Designing a minibinder against a transglycosylase SLT domain-containing protein

The target is a transglycosylase SLT domain-containing protein from Gammaproteobacteria.

Target sequence: MVTRSALIMMLALCTASAQADIPPLYQRVAQKHGIPAKVLYSLALGESKARLTSGQVRPWPWTLNVRGKPYFYASYDEACRALHRFMTQTHLVDIGLTQHNWRWQKAHFSSPCAVFDPVANLNHAATLLLEGKRKHGNWVNAAGYFHRPAGGPKARRYEAIFIAHLKQLSHL

Starting binder sequence: MSDEERRLKRLARKSSPARSFAKSIKRSRKPGESDEEALERIRKELKAFLLPFVPDEFLEVVAYLLRR

Predicted starting complex, target first:
């Protein structure tokens, strides 16, 4: 009979080694779609364009990019209000954890603000990664396809960023 | 003005995400809540679901903006 103390140590060791660096939401969505969690998380990291001199900001759900300029909000309500205001002027917006392009992805969401929902955002990103994997045969090119389906130098540059994040997670 | 404060002012000028985040914290405060209490509440809410590490420099810039 396994003692309570031995069971607790086994669970602690398993959770510490397996889960330390990839947030649980990414793991749940990745498992649901049958993709590697580090692929989904590396995609979200690659789409996080806001940087400070000391490092990069991790993915934040209440994030907009409007014509190349990033904005962070403290809540869904503030982000949604800002999105509606920007969209009176431009539809060149990228939304949420994986920065979905509204023009190309609007058919998959009930409204612009629906793209902010972390679960919905990641579920759709996973379907796009699977589409790219089917088309191109590997996750690196799938990430490039996600970022720029037309390909070319921008897709290649994004793939290099994605590879760097993927390597960093594989060492942990 | 100290060298650190001059640095933070420069970083705040260059960081659209920090400026929009600070503004949204002020607009999202609950009655009687300070800016610092609102920031901590929002950080806890995010940690519960996403667990992303926000760099200390980003939080320093946000705190600087909230003091202004």

All structures and effects on binding described here are computed predictions, not laboratory measurements.

What happens with S28Y/L50S, which places a tyrosine in the binder's helix 2 and a serine in the loop after helix 3? The variant is a poorer predicted binder, so the starting design remains the parent, the design on which the next trial builds. Neither can be placed reliably on the target, so contacts cannot explain the difference.

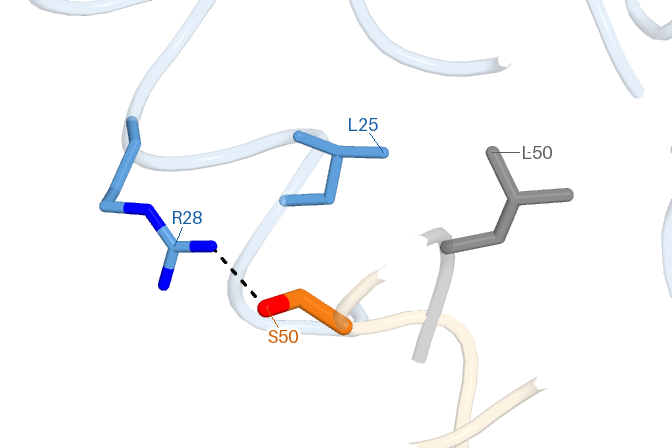
L50S with the parent overlaid on the new pose, showing the old side chain in gray, the new one in orange and target Leu25 and Arg28 in blue. Throughout, dashed lines are the polar contacts of just the one model drawn; the text goes by what most predictions agree on, which may be fewer bonds.

How does the binder respond to S20Q/F21L, at adjacent positions in helix 2? The pair brings a large predicted gain and is carried forward. The binder now has a well-defined pose. Its Gln20 hydrogen-bonds to the backbone of target Pro70 and Phe72 and rests against Phe72, while its Leu21 meets target Trp60 and Ala74. Glutamine may reach a strand edge that serine cannot, and leucine may fit where phenylalanine is too bulky, but their contributions cannot be separated.

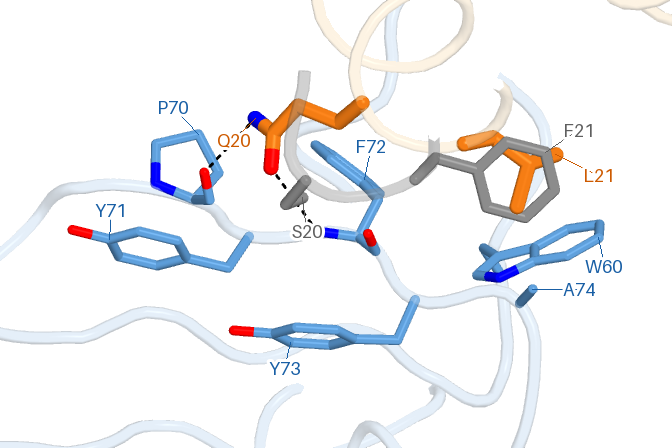
S20Q/F21L beside target Trp60 and the stretch from Pro70 to Ala74.

What does E45A/L46E do in helix 3? It is predicted to diminish binding sharply and is dropped. Binder Glu45 only grazes target Trp62 and Ala74, and alanine makes no lasting contact. Binder Leu46 lies against target Trp60 and Pro61, whereas Glu46 touches and hydrogen-bonds to target Trp62 in a shifted pose. Binder Leu50 also loses its backbone hydrogen bond with target Leu25. A charged group is probably a poor substitute for leucine on this nonpolar patch.

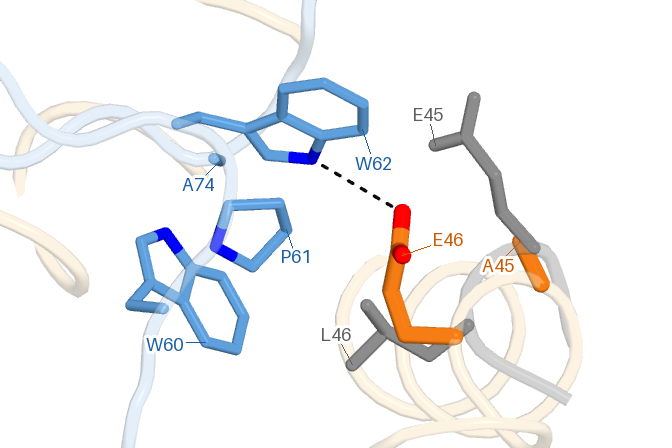
E45A/L46E with target Trp60, Pro61, Trp62 and Ala74.

What follows when P17T/P52Q replaces prolines in helix 2 and the loop after helix 3? The result scores far below the parent, which stays. Binder Thr17 retains the contacts with target Ala50 and Phe72 and adds a hydrogen bond to the Arg51 backbone. Binder Gln52, however, gives up the proline's contact with target Pro24 and its backbone hydrogen bond to target Arg58. The pose moves, and binder Leu50 loses its backbone bond to target Leu25, suggesting that the trouble lies in the loop.

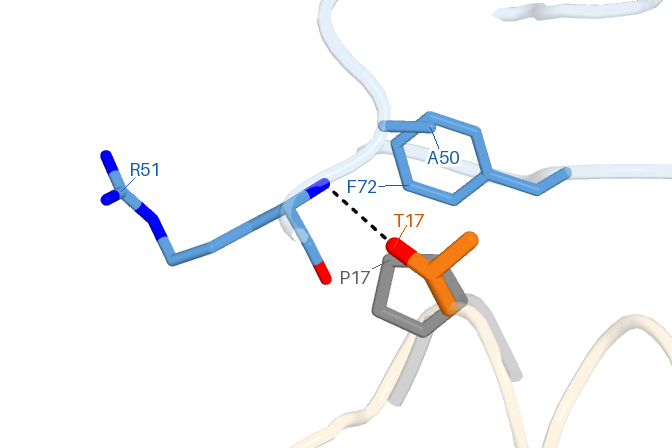
P17T with target Ala50, Arg51 and Phe72.

How does R27H/L51I fare, again pairing helix 2 with that loop? It is predicted to be very harmful and is not kept. Binder Arg27 forms a salt bridge with target Glu78, which the shorter, mostly neutral histidine does not replace. Binder Leu51 nestles among target Leu25, Tyr26, Pro61 and Pro118, but isoleucine keeps only Pro118. Since leucine and isoleucine are similarly hydrophobic, shape seems to matter here, though either mutation could account for the loss.

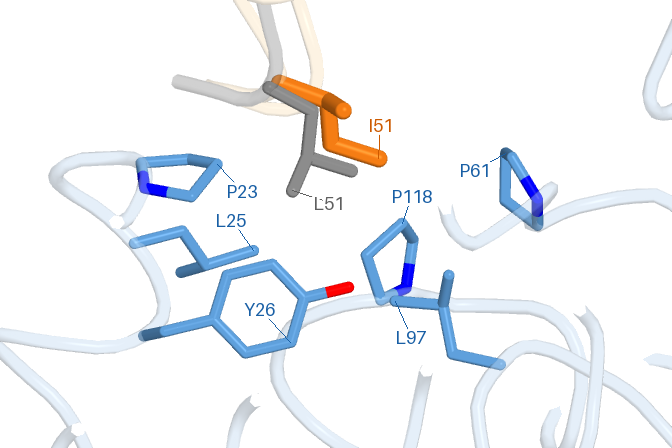
L51I amid target Pro23, Leu25, Tyr26, Pro61, Leu97 and Pro118.

What is the effect of I42V/P52A, in helix 3 and the following loop? It yields a much poorer predicted binder, leaving the parent in place. Binder Ile42 leans on target Trp60, while valine just brushes Ala74. Binder Ala52 loses the proline's links to target Pro24 and Arg58, and binder Phe53 comes away from target Arg58 and Trp60. Proline's rigidity may hold the loop in a useful shape, although this trial does not isolate it.

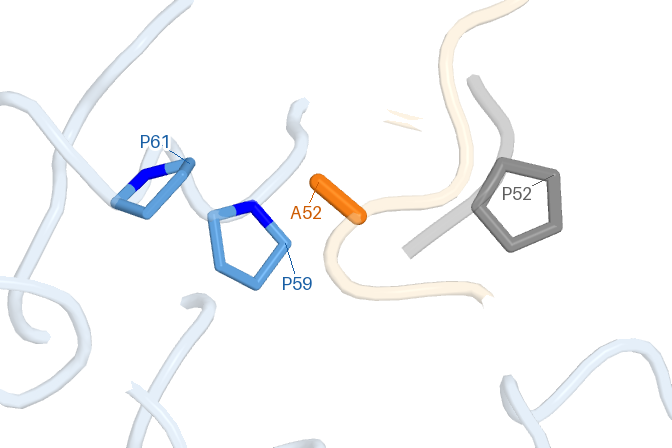
P52A near target Pro59 and Pro61, with the parent overlaid on the new pose.

Where does Q20Y/I25V, within helix 2, leave the design? It scores far below the parent and is discarded. The variant has no reliable placement on the target. In the parent, binder Ile25 only skims target Ala74, whereas Gln20 bonds to the backbone of target Pro70 and Phe72. Losing the glutamine amide is therefore the likelier cause.

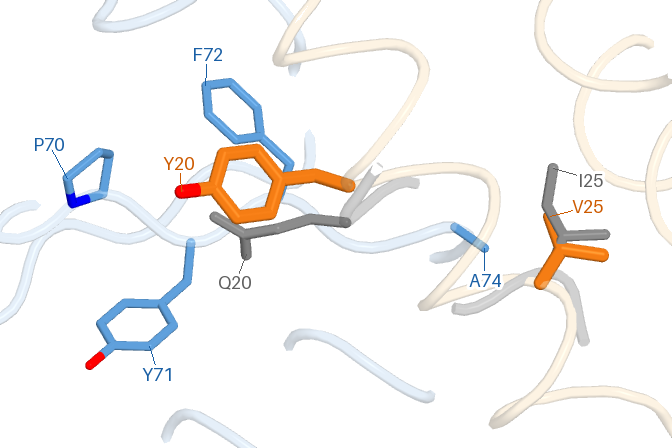
Q20Y/I25V with target Pro70, Tyr71, Phe72 and Ala74.

What comes of F49L/L50I, where helix 3 runs into the loop? The predicted loss is large, and the parent stands. Binder residue 49 keeps target Pro118 but trades Trp62 for Leu25 and Pro61. Binder Leu50 sits against target Pro24 and Leu25 and bonds backbone to backbone with Leu25, whereas Ile50 merely grazes target Pro23 and Trp60. Binder Leu51 also loses much of its packing. Isoleucine branches close to the backbone, which may disturb the loop's fit.

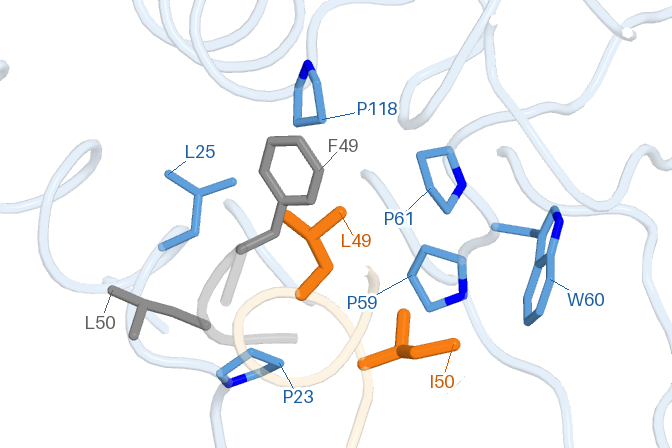
F49L/L50I near target Pro23, Leu25, Trp60, Pro61 and Pro118, with the parent overlaid on the new pose.

How does P17L/L21I, in helix 2, compare with the parent? It is a better predicted binder and becomes the new parent. Binder Leu17 keeps target Ala50 and Phe72 and also reaches Trp60, while binder Ile21 adds target Tyr73 to Trp60 and Ala74. Elsewhere, binder Glu45 gains a hydrogen bond to target Trp62, though bonds to target Arg58 and Ser54 disappear. Fuller nonpolar coverage of the aromatic patch plausibly outweighs those losses.

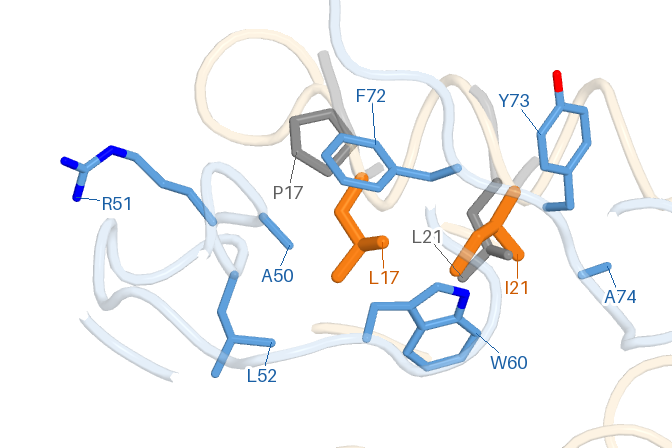
P17L/L21I with target Ala50, Trp60, Phe72, Tyr73 and Ala74.

What happens when I42V/F49N puts smaller side chains into helix 3? The pair is predicted to boost binding, and both mutations are carried forward. Binder Val42 keeps target Trp60 but not Ala74, and binder Asn49 keeps target Pro118 but not Trp62. Binder Glu45 moves its hydrogen bond from target Trp62 to the Tyr76 backbone. Reduced packing does not readily explain a gain. Still, valine's acceptance here suggests that P52A is the costly part of I42V/P52A, albeit in a different parent.

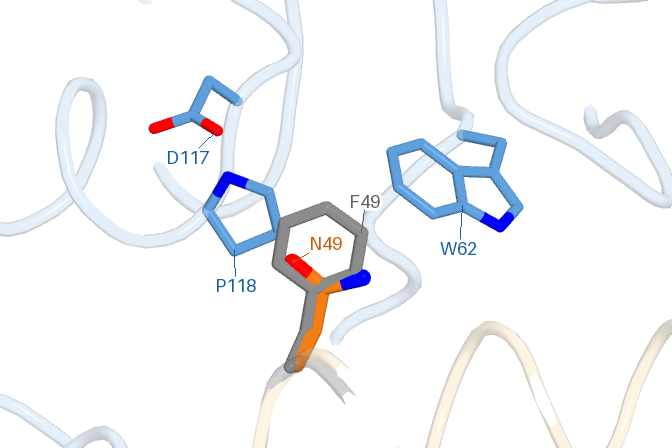
F49N with target Trp62, Asp117 and Pro118.

What does Q20A/V42I do, shortening a helix 2 side chain and restoring isoleucine in helix 3? It is predicted to be harmful and is set aside. Binder Ala20 still touches target Phe72, but its methyl group cannot hydrogen-bond to the backbone of target Pro70 and Phe72. Binder Ile42 regains target Ala74, and binder Ser16 finds hydrogen bonds to the backbone of target Lys49 and Arg51. These additions apparently fail to make up for the missing amide.

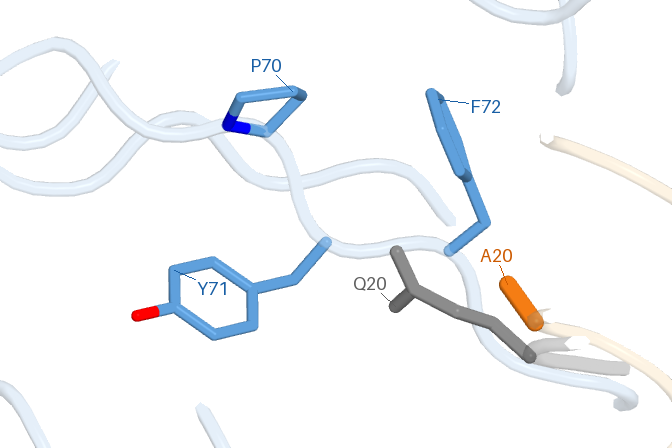
Q20A with target Pro70, Tyr71 and Phe72.

How does the design take L11Q/L51R, in helix 1 and the loop after helix 3? It suffers a large predicted loss, so both leucines stay. Binder residue 11 contacts target Thr53 either way. Binder Arg51, by contrast, leaves the leucine's site among target Leu25, Pro61 and Pro118 and only skims Pro23 and Pro24. The backbone bond with target Leu25 slips from binder Leu50 to Asn49. This hydrophobic site probably cannot accommodate a long, charged side chain.

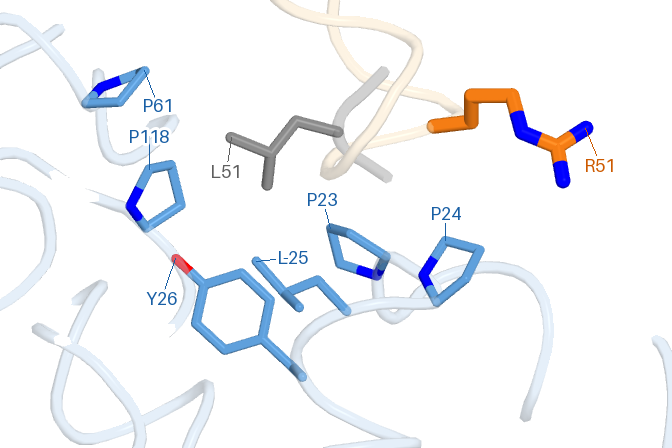
L51R with target Pro23, Pro24, Leu25, Tyr26, Pro61 and Pro118.

What results from I21M/N49F, in helices 2 and 3? The variant scores far below the parent and is dropped. Binder Met21 adds target Phe72 and Tyr73 to its contacts, and binder Phe49 adds target Leu25 and Pro61. Yet the pose shifts, and binder Ser15 and Gln20 lose their hydrogen bonds to the backbone of target Arg51 and Pro70, respectively. The longer side chains may win local contact at the expense of overall alignment.

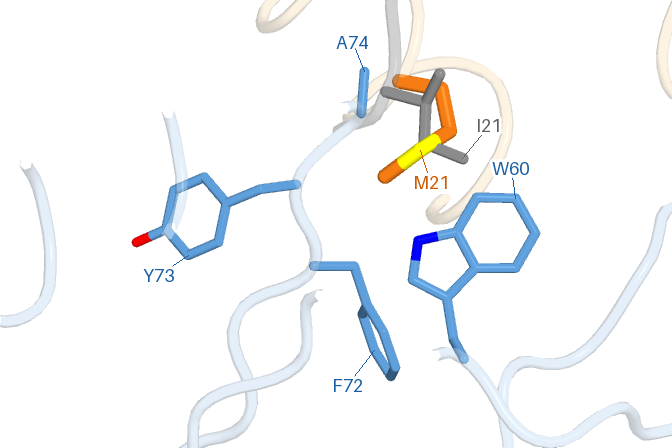
I21M with target Trp60, Phe72, Tyr73 and Ala74.

How does I25L/P55Q perform, in helix 2 and the loop before helix 4? It is predicted to diminish binding, and the parent is retained. Binder Leu25 sits more fully against target Ala74 than isoleucine does, but binder Gln55 abandons the proline's contact with target Leu52. Binder Glu45 also loses its hold on target Ser75 and the Tyr76 backbone. The added packing seems too little to offset these losses.

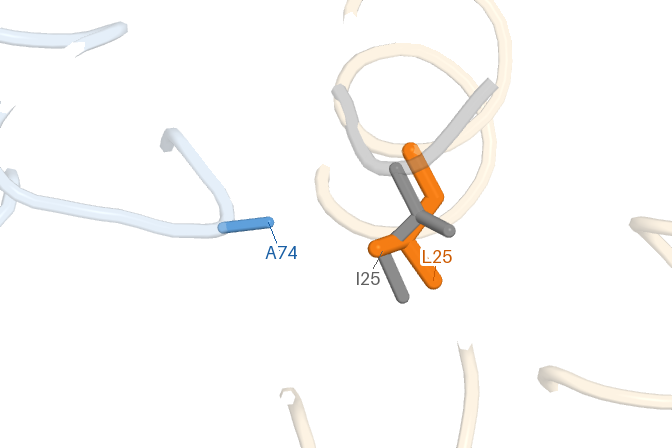
I25L beside target Ala74.

What about R27T/V54D, in the same helix and loop? This is a far poorer predicted binder and is not adopted. Binder Thr27 cannot preserve the salt bridge to target Glu78, although binder Ser24 picks up a hydrogen bond to that residue. Binder Val54 lightly touches target Arg58 and Trp60, and aspartate finds no stable partner despite the nearby arginine. Both trials that remove binder Arg27 fare badly, which suggests the salt bridge matters, though neither tests it alone.

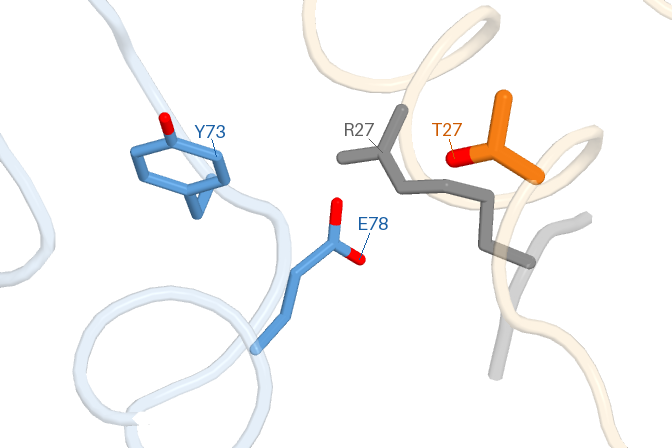
R27T with target Tyr73 and Glu78.

What is the effect of S15N/F58H, in the loop before helix 2 and in helix 4? It scores below the parent, which is kept. Binder Ser15 hydrogen-bonds to the backbone of target Arg51 and rests on Thr53, while asparagine only brushes target Leu52 and Thr53. Binder Phe58 packs against target Leu52, which histidine scarcely reaches. Both mutations appear to loosen the fit around this target loop.

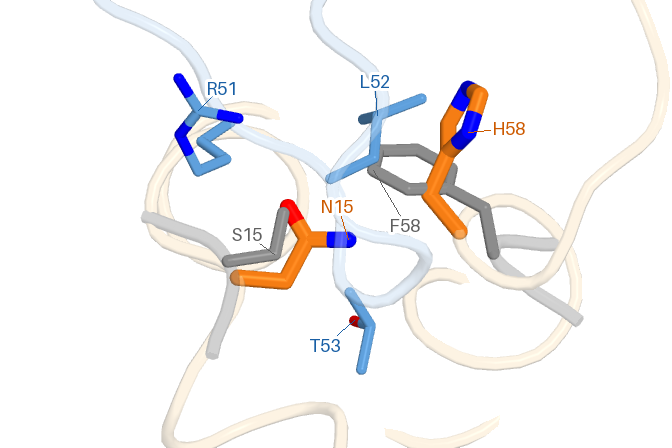
S15N/F58H with target Arg51, Leu52 and Thr53.

The best design overall carries P17L/S20Q/F21I/I42V/F49N. It is a far better predicted binder than the start, with a confidently modelled interface.

Final binder sequence: MSDEERRLKRLARKSSLARQIAKSIKRSRKPGESDEEALERVRKELKANLLPFVPDEFLEVVAYLLRR

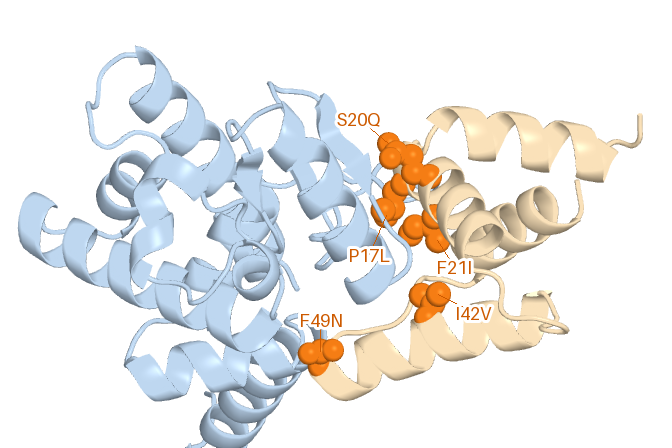
The final complex, with the target in pale blue, the binder in pale orange and side chains that differ from the start as orange spheres.

Because the mutations come in pairs, the preferences of single positions are inferences. On binder helix 2, the predictions favor branched aliphatic side chains, Leu17 and Ile21, over the target surface formed by Trp60, Phe72 and Ala74. Binder Val42 and Leu46 also cover target Trp60, from helix 3. Around this nonpolar core, the predictions favor polar groups of suitable reach: binder Gln20 for the backbone of the target strand, Ser15 for the backbone of target Arg51, and Arg27 for target Glu78.

In the loop after helix 3, they favor binder Leu50 and Leu51 against the target patch around Leu25, Pro61 and Pro118, flanked by binder Asn49 and Pro52. Binder Pro55 and Phe58 supply nonpolar cover for target Leu52. The predictions disfavor charge at binder positions 46 and 51, isoleucine in place of the loop leucines, replacement of the loop prolines, and removal of the Gln20 amide or the Arg27 charge. They also disfavor extra packing that comes at the cost of the established hydrogen bonds to the target's backbone.